# A minibinder against bacterial dihydrofolate reductase

Our target was bacterial dihydrofolate reductase: MSLETTSLVPIRCSVFMALSLDGFIARPDGGLDWLPQPEPGEDYGYTRFIETVDTVLMGRNTFDQVLTFPEYPYADQSVVVLTTRPLALPAHLAGKVQWMQGEPAQILARLAEQGARHVYVDGGETIRRFLRAGLIQDIILTHVPVLLGRGIPLFGDLDGEIPLEHVETVVYTRGLVQSRYRVLLKG

The starting minibinder was: MPRITLRELMRLAREYVLDAKDPETRAEARRFLRRQMRRLSARDRREFRRYLRFLAFQIALFGN

Predicted structure:
């Protein structure tokens, strides 16, 4: 009976994030100039990760910024925008993008009904909400070898410790260290 | 004029994405990047698309 609780969440939710060695995802003003510029062909494992993802979950501000790209980047994923307001979509994105509001568990139940199996949970606040709800299965972190000293933390206040199991660590150029963890849910 | 290299276009796209400007400046930069993408070889254009996906990951750090 208790083991069925984790099996009742058919969706895998993953975090894939870069951060400073001291735990920040951005400068206090949101600046990202501290992130390295990859060489052509170098993406620090992002392509391998995103190719396993069928659904990207993001906030409204992130989506609005994505629309400013020279080309829409999510050709092979459904995008779900968390917002309380309906989206006005360009015609070429009809059927590829939807919006939702609600609690993390409700959002995932709807996605599971639609056939989603692997969700990339994106955005610091969304990640924290899903972590607090016990809905994240794995966390992939890339540490950039810099101490920012101040910034926006990836993990804010949590309700307590969340145990993790280390899966693997890969070192990339420029001293980037990427570690994969499985989230251990005690239920 | 000299063809823009993939490396230079990646650098410019990153600057455009990370240095938000007024809407008109952004629209002009977007049109420029689209034009330069069309001048890349098929292989380089595929790599640039991979990079745009990576840039989308970088900006998502602020999504709400």
């Amino acid at each position: 009976m208790s083991l069925e609780t984790t099996s009742l969440v058919p969706i895998r939710c993953s975090v894939f994030m870069a951060l400073s060695l001291d735990g920040f995802i951005a400068r206090p003003d949101g600046g990202l100039d501290w992130l390295p510029q990859p060489e052509p062909g170098e993406d620090y494992g992002y392509t391998r990760f995103i190719e396993t993802v069928d659904t990207v979950l993001m906030g409204r501000n992130t989506f609005d910024q994505v629309l400013t790209f020279p080309e829409y980047p999510y050709a092979d994923q459904s995008v779900v925008v968390l917002t309380t307001r309906p989206l006005a979509l360009p015609a070429h994105l009809a059927g590829k993008v939807q919006w939702m509001q609600g609690e993390p568990a409700q959002i995932l139940a709807r996605l599971a009904e639609q056939g989603a199996r692997h969700v990339y949970v994106d955005g610091g606040e969304t990640i924290r909400r899903f972590l607090r709800a016990g809905l994240i299965q794995d966390i992939i972190l890339t540490h950039v070898p810099v101490l920012l000293g101040r910034g926006i933390p990836l993990f804010g206040d949590l309700d307590g410790e969340i145990p993790l199991e280390h899966v693997e660590t890969v070192v990339y150029t420029r001293g980037l260290v990427q570690s994969r963890y499985r989230v251990l849910l005690k239920g | 004029m000299p063809r823009i290299t993939l490396r230079e276009l990646m650098r410019l796209a990153r600057e455009y994405v990370l240095d938000a400007k007024d809407p008109e400046t952004r629209a002009e930069a977007r049109r420029f990047l689209r034009r330069q993408m069309r001048r890349l070889s098929a292989r380089d254009r595929r790599e640039f698309r991979r990079y745009l996906r990576f840039l989308a990951f970088q900006i998502a750090l602020f999504g709400n």

Every structure and every effect on binding described here came from computational prediction, not from laboratory measurement.

## The binder's third helix and tail

Let's begin with L52E, in the binder's third helix, where Leu52 rested against the target's Phe69 and Pro70. Predicted binding was far weaker than for the starting design. The variant could not be placed on the target with confidence, so we can only infer that a charge was ill suited to this nonpolar patch. The starting design remained the template, our term for the best design so far.

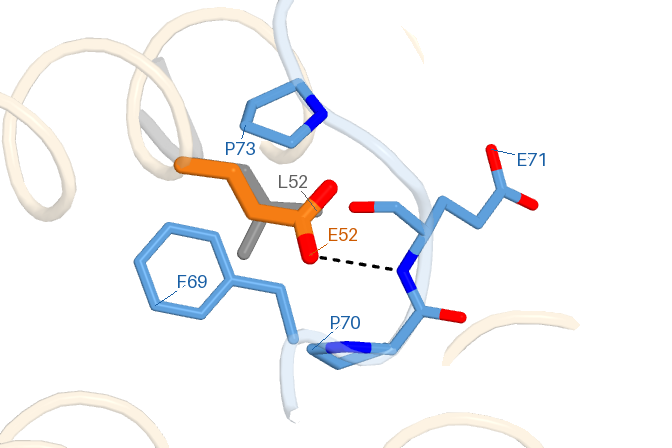
L52E, with the old side chain in gray, the new one in orange, and target residues Phe69, Pro70, Glu71 and Pro73 in blue. These views use one predicted model apiece and draw its polar contacts as dashes; the description keeps to bonds found in a majority of the models.

At the binder's tail, N64G replaced an asparagine that only grazed the target's Arg60, Asn61 and Leu82. The substitution was predicted to be neutral and was not kept. Glycine brushed the target's Glu125, and binder Arg50 lost its bonds to target Asp43 and Thr47, apparently at little cost.

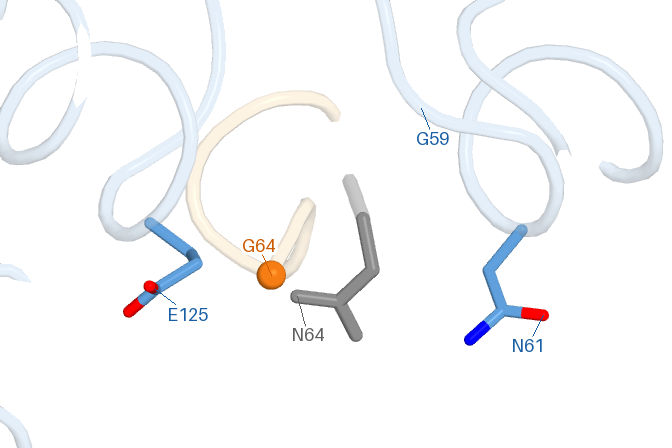
N64G with target residues Gly59, Asn61 and Glu125.

F57Y added a hydroxyl to a third-helix ring that sat among the target's Phe16, Met17, Ala18 and Tyr46. Predicted binding improved, and this variant became the template. Tyr57 still lay against Phe16 and Tyr46 and now hydrogen-bonded to the Ala18 backbone, while binder Arg14 and Gln58 gained bonds to the backbone of target Pro36. Tyrosine probably suited the site by combining aromatic packing with a polar anchor.

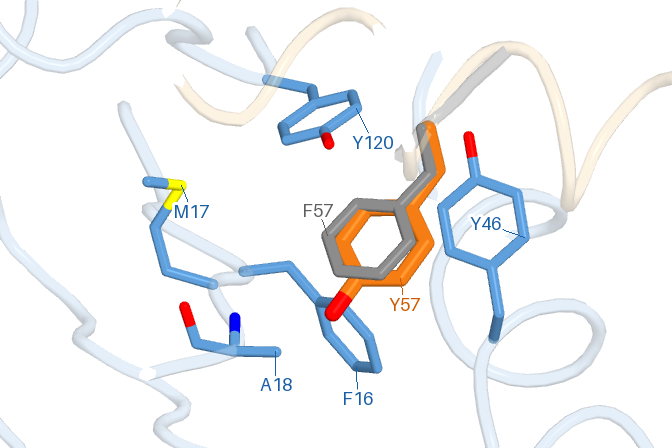
F57Y with target residues Phe16, Met17, Ala18, Tyr46 and Tyr120.

Nearby, L55T changed a leucine that leaned on the target's Phe69. This variant was a much poorer predicted binder. Threonine hardly reached the ring, and binder Gln58, Leu61 and Phe62 lost contacts too. A short, partly polar side chain presumably could not supply leucine's hydrophobic fit.

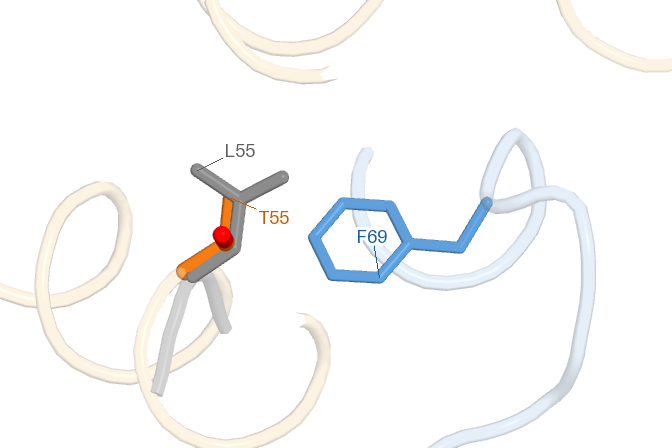
L55T beside target residue Phe69.

## The target's Leu32 to Pro40 loop and its surroundings

Now consider the first helix and R7L. The binder's Arg7 formed a salt bridge with the target's Glu39 and lay against Pro40. The substitution was predicted to impair binding. Leucine preserved the proline contact but could not pair with the glutamate, which suggests that the charge mattered.

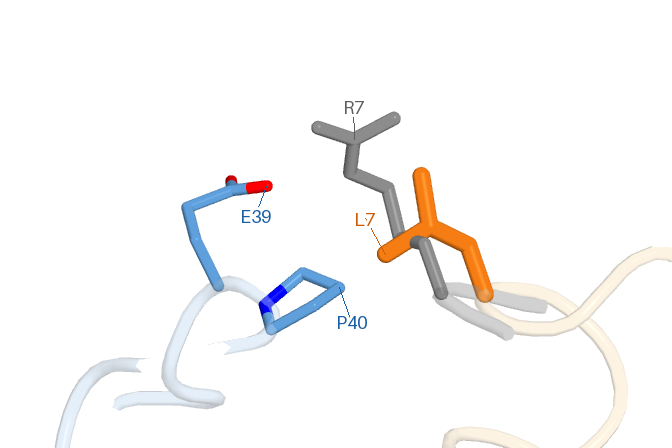
R7L with target residues Glu39 and Pro40.

On the same helix, R14W replaced an arginine that hydrogen-bonded to the target's Gln37 and to the backbone of Leu32, Leu35 and Pro36. Predicted binding was greatly reduced. Tryptophan settled against Leu35 and Gln37 without making any of those bonds, and binder Val17 and Gln58 also lost hydrogen bonds. Arginine can donate to several backbone carbonyls at once, and extra bulk was probably no substitute.

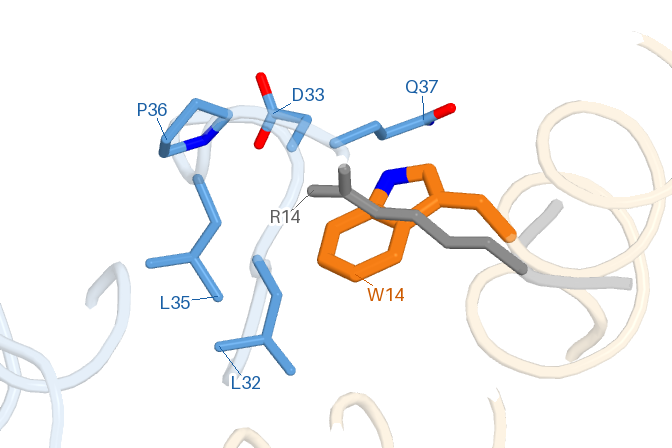
R14W with target residues Leu32, Asp33, Leu35, Pro36 and Gln37.

Near the end of the third helix, L61Q altered a leucine in contact with the target's Met17 and Leu35. It was predicted to be beneficial, and it joined F57Y in the template. Gln61 kept both contacts, added packing against target Ala18, and hydrogen-bonded to the backbone of Ala18 and Ile25. Its own backbone bonded to that of target Gly124. The likely lesson is that this pocket offered polar backbone groups that leucine's side chain could not satisfy.

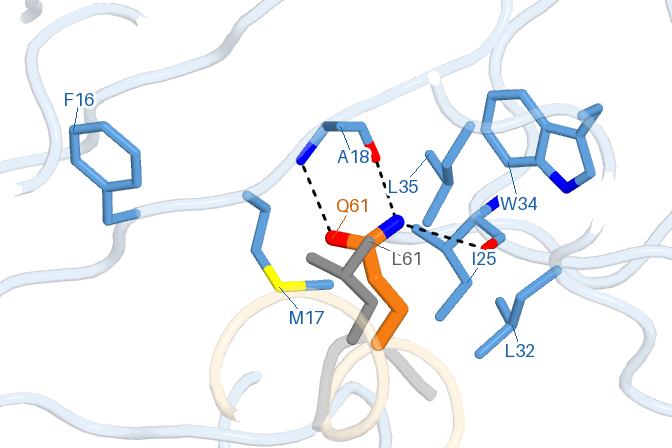
L61Q among target residues including Met17, Ala18, Ile25 and Leu35.

Back on the first helix, M10Q exchanged a methionine lying across the target's Pro38 and Pro40. Predicted binding was weaker than for the new template. Glutamine made only a glancing contact with target Gln37, and binder Arg14 lost its bonds to the Asp33 and Pro36 backbone. The proline rings seemed to prefer a nonpolar partner.

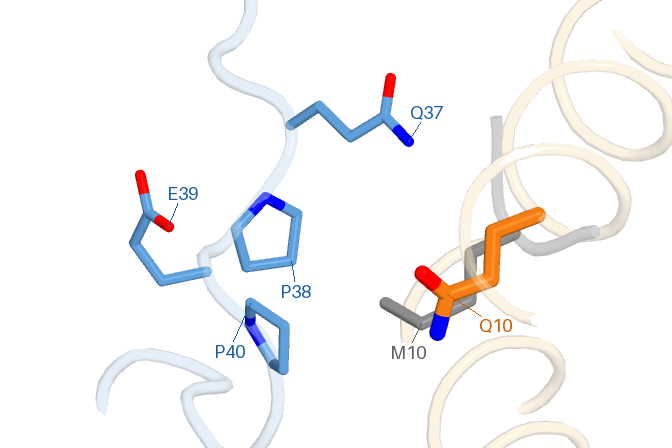
M10Q with target residues Gln37, Pro38, Glu39 and Pro40.

## Around the target's Phe69 and Tyr46

R30Y takes us to the second helix, where Arg30 lay along the target's Thr68 and Phe69 and hydrogen-bonded to the Phe69 backbone. The substitution was predicted to be strongly deleterious. Tyrosine touched both residues and Pro70 as well, but the hydrogen bond disappeared, along with some contacts of binder Met10, Arg14 and Tyr51. The rigid ring may have shifted the way the whole binder sat.

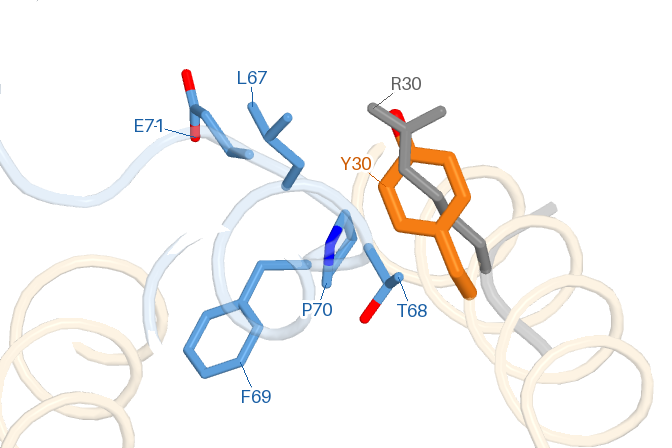
R30Y with the target stretch from Leu67 to Glu71.

What about F54Y? In the third helix, Phe54 nestled among the target's Pro38, Asp43, Tyr44 and Tyr46. Predicted binding was essentially unchanged, and the template kept phenylalanine. Tyrosine had the same neighbors and gained no hydrogen bond to the target, so the ring was probably what counted.

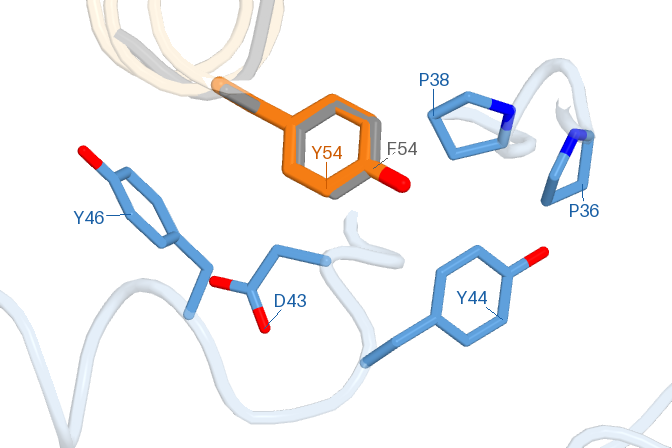
F54Y with target residues Pro36, Pro38, Asp43, Tyr44 and Tyr46.

Next door, R53P replaced an arginine resting on the target's Pro73. The result was a poorer predicted binder. Proline still met Pro73, but elsewhere contacts were rearranged, and binder Val17, Tyr51 and Ala60 each gave up an interaction. Proline lacks the backbone amide hydrogen that a helix relies on, so distortion is a plausible explanation.

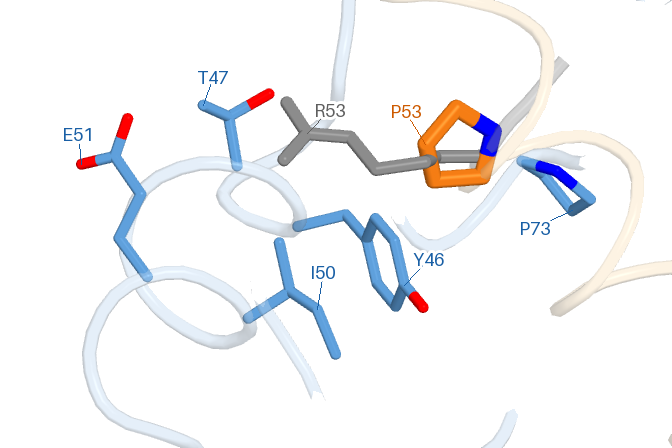
R53P with target residues Tyr46, Thr47, Ile50, Glu51 and Pro73.

## The target loops bearing Pro38 and Pro70

M10R returned to the binder methionine that covered the target's Pro38 and Pro40. Predicted binding was reduced. Arginine retained the Pro40 contact and hydrogen-bonded to the Pro38 backbone, but binder Arg7 slipped off Pro40 and Arg14 lost bonds to target Asp33 and Leu35. As with glutamine, a polar replacement appeared to unsettle its neighbors' hold on the loop.

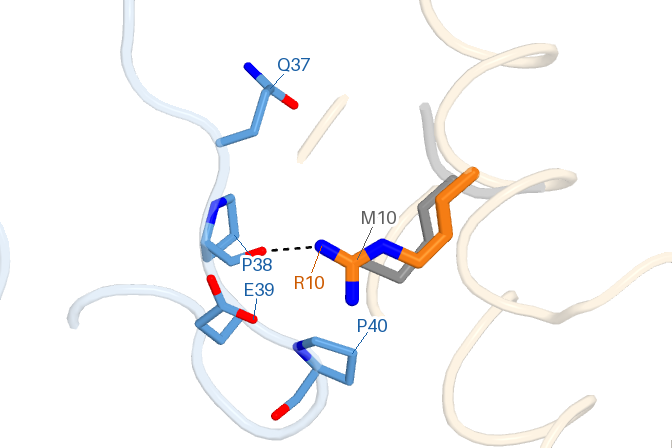
M10R with the target stretch from Gln37 to Pro40.

L55R put a long, charged side chain where binder Leu55 met the target's Phe69. It was predicted to impair binding severely. Arginine did reach Phe69, yet binder Met10 lost its contact with target Pro38, and Arg14 its bonds to Leu32 and Asp33. Taken with the threonine variant, this suggests that the position needed leucine's shape and nonpolar character, beyond simply touching the ring.

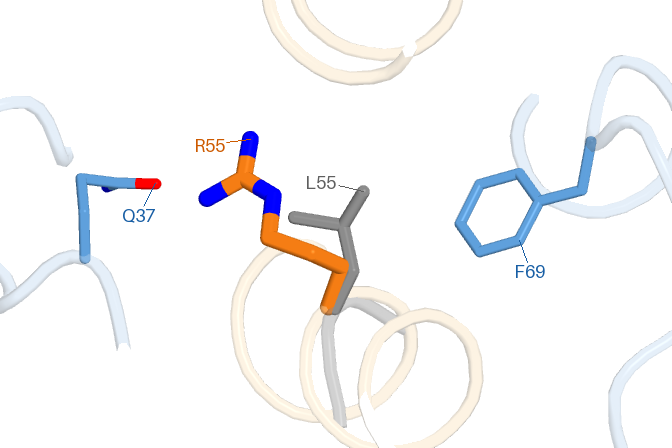
L55R with target residues Gln37 and Phe69.

R11E reversed the charge of a first-helix residue that merely skimmed the target's Gln37. Predicted binding stayed about the same, and the substitution was not carried forward. Glutamate was just as peripheral, which probably explains why the sign of the charge made so little difference.

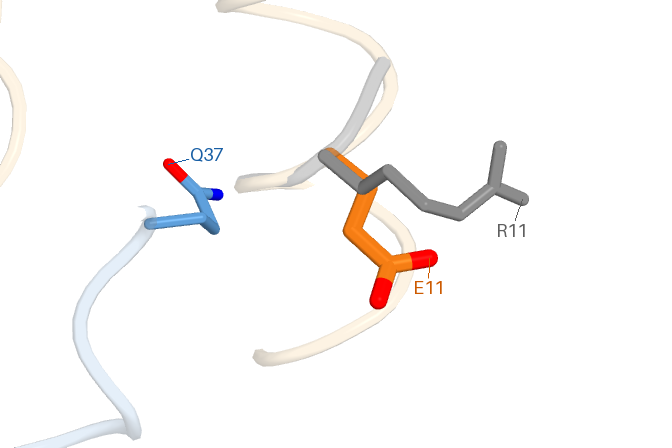
R11E beside target residue Gln37.

In the second helix, R34K changed an arginine that lay against the target's Pro70 and hydrogen-bonded to its backbone. This was predicted to be neutral, leaving the template as it was. Lysine kept the packing without the bond, so that particular hydrogen bond seemed dispensable.

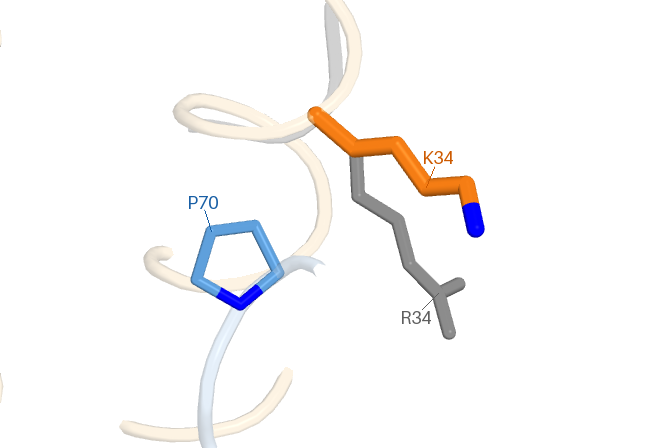
R34K beside target residue Pro70.

With F54L, an aliphatic side chain took the place of the binder ring surrounded by the target's Pro38, Asp43, Tyr44 and Tyr46. Predicted binding became weaker. Leucine held the other contacts but no longer packed against Tyr44, and binder Tyr51 lost its packing with target Gln37. Since tyrosine had been tolerated, the site probably called for the reach and flat face of an aromatic ring.

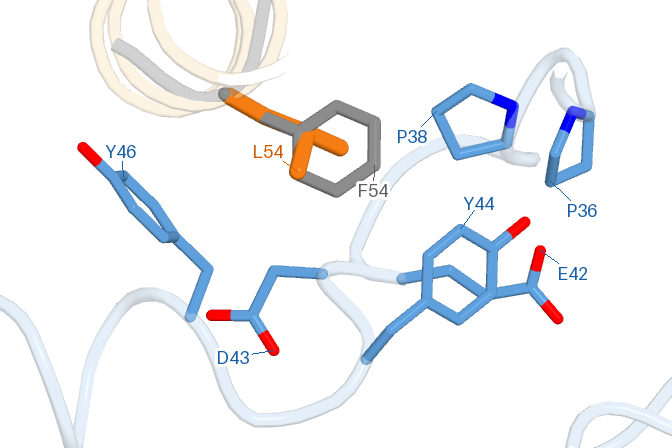
F54L among target residues including Pro38, Asp43, Tyr44 and Tyr46.

## The interface as a whole

The best design carried F57Y and L61Q. It was a far better predicted binder than the starting design, and its interface was modelled with confidence.

Its sequence was: MPRITLRELMRLAREYVLDAKDPETRAEARRFLRRQMRRLSARDRREFRRYLRFLAYQIAQFGN

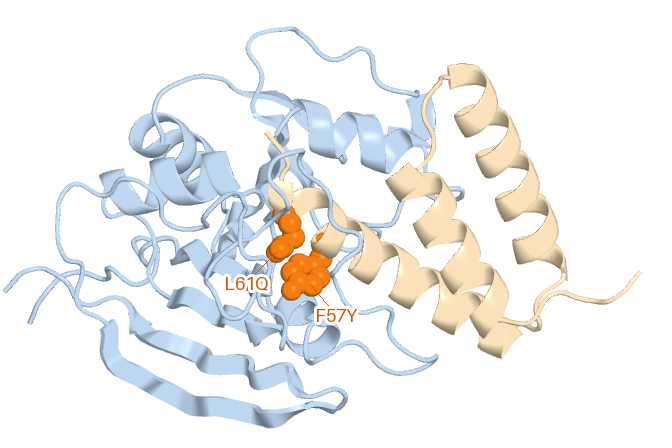
The final complex, with the target in pale blue, the binder in pale orange, and the side chains from F57Y and L61Q as orange spheres.

So what did this target want from a binder? Around its Ala18, the predictions favored side chains that both packed and hydrogen-bonded to the backbone, namely tyrosine at binder position 57 and glutamine at 61. They favored hydrophobic partners for its rings: leucines at 52 and 55 against target Phe69, methionine at 10 across Pro38 and Pro40, and an aromatic residue at 54 reaching Tyr44. They also favored arginines at binder positions 14 and 30 to grip the target's loop backbones, and at 7 to pair with Glu39.

The predictions argued against the polar or charged replacements tried at binder positions 10, 52 and 55, against trading Arg14 or Arg30 for aromatic bulk, and against leucine at 7 or 54 and proline at 53. Positions 11, 34 and 64 tolerated the substitutions tried, without predicted gain. Added polarity paid off in the models where it found a backbone partner while largely preserving the packing around it.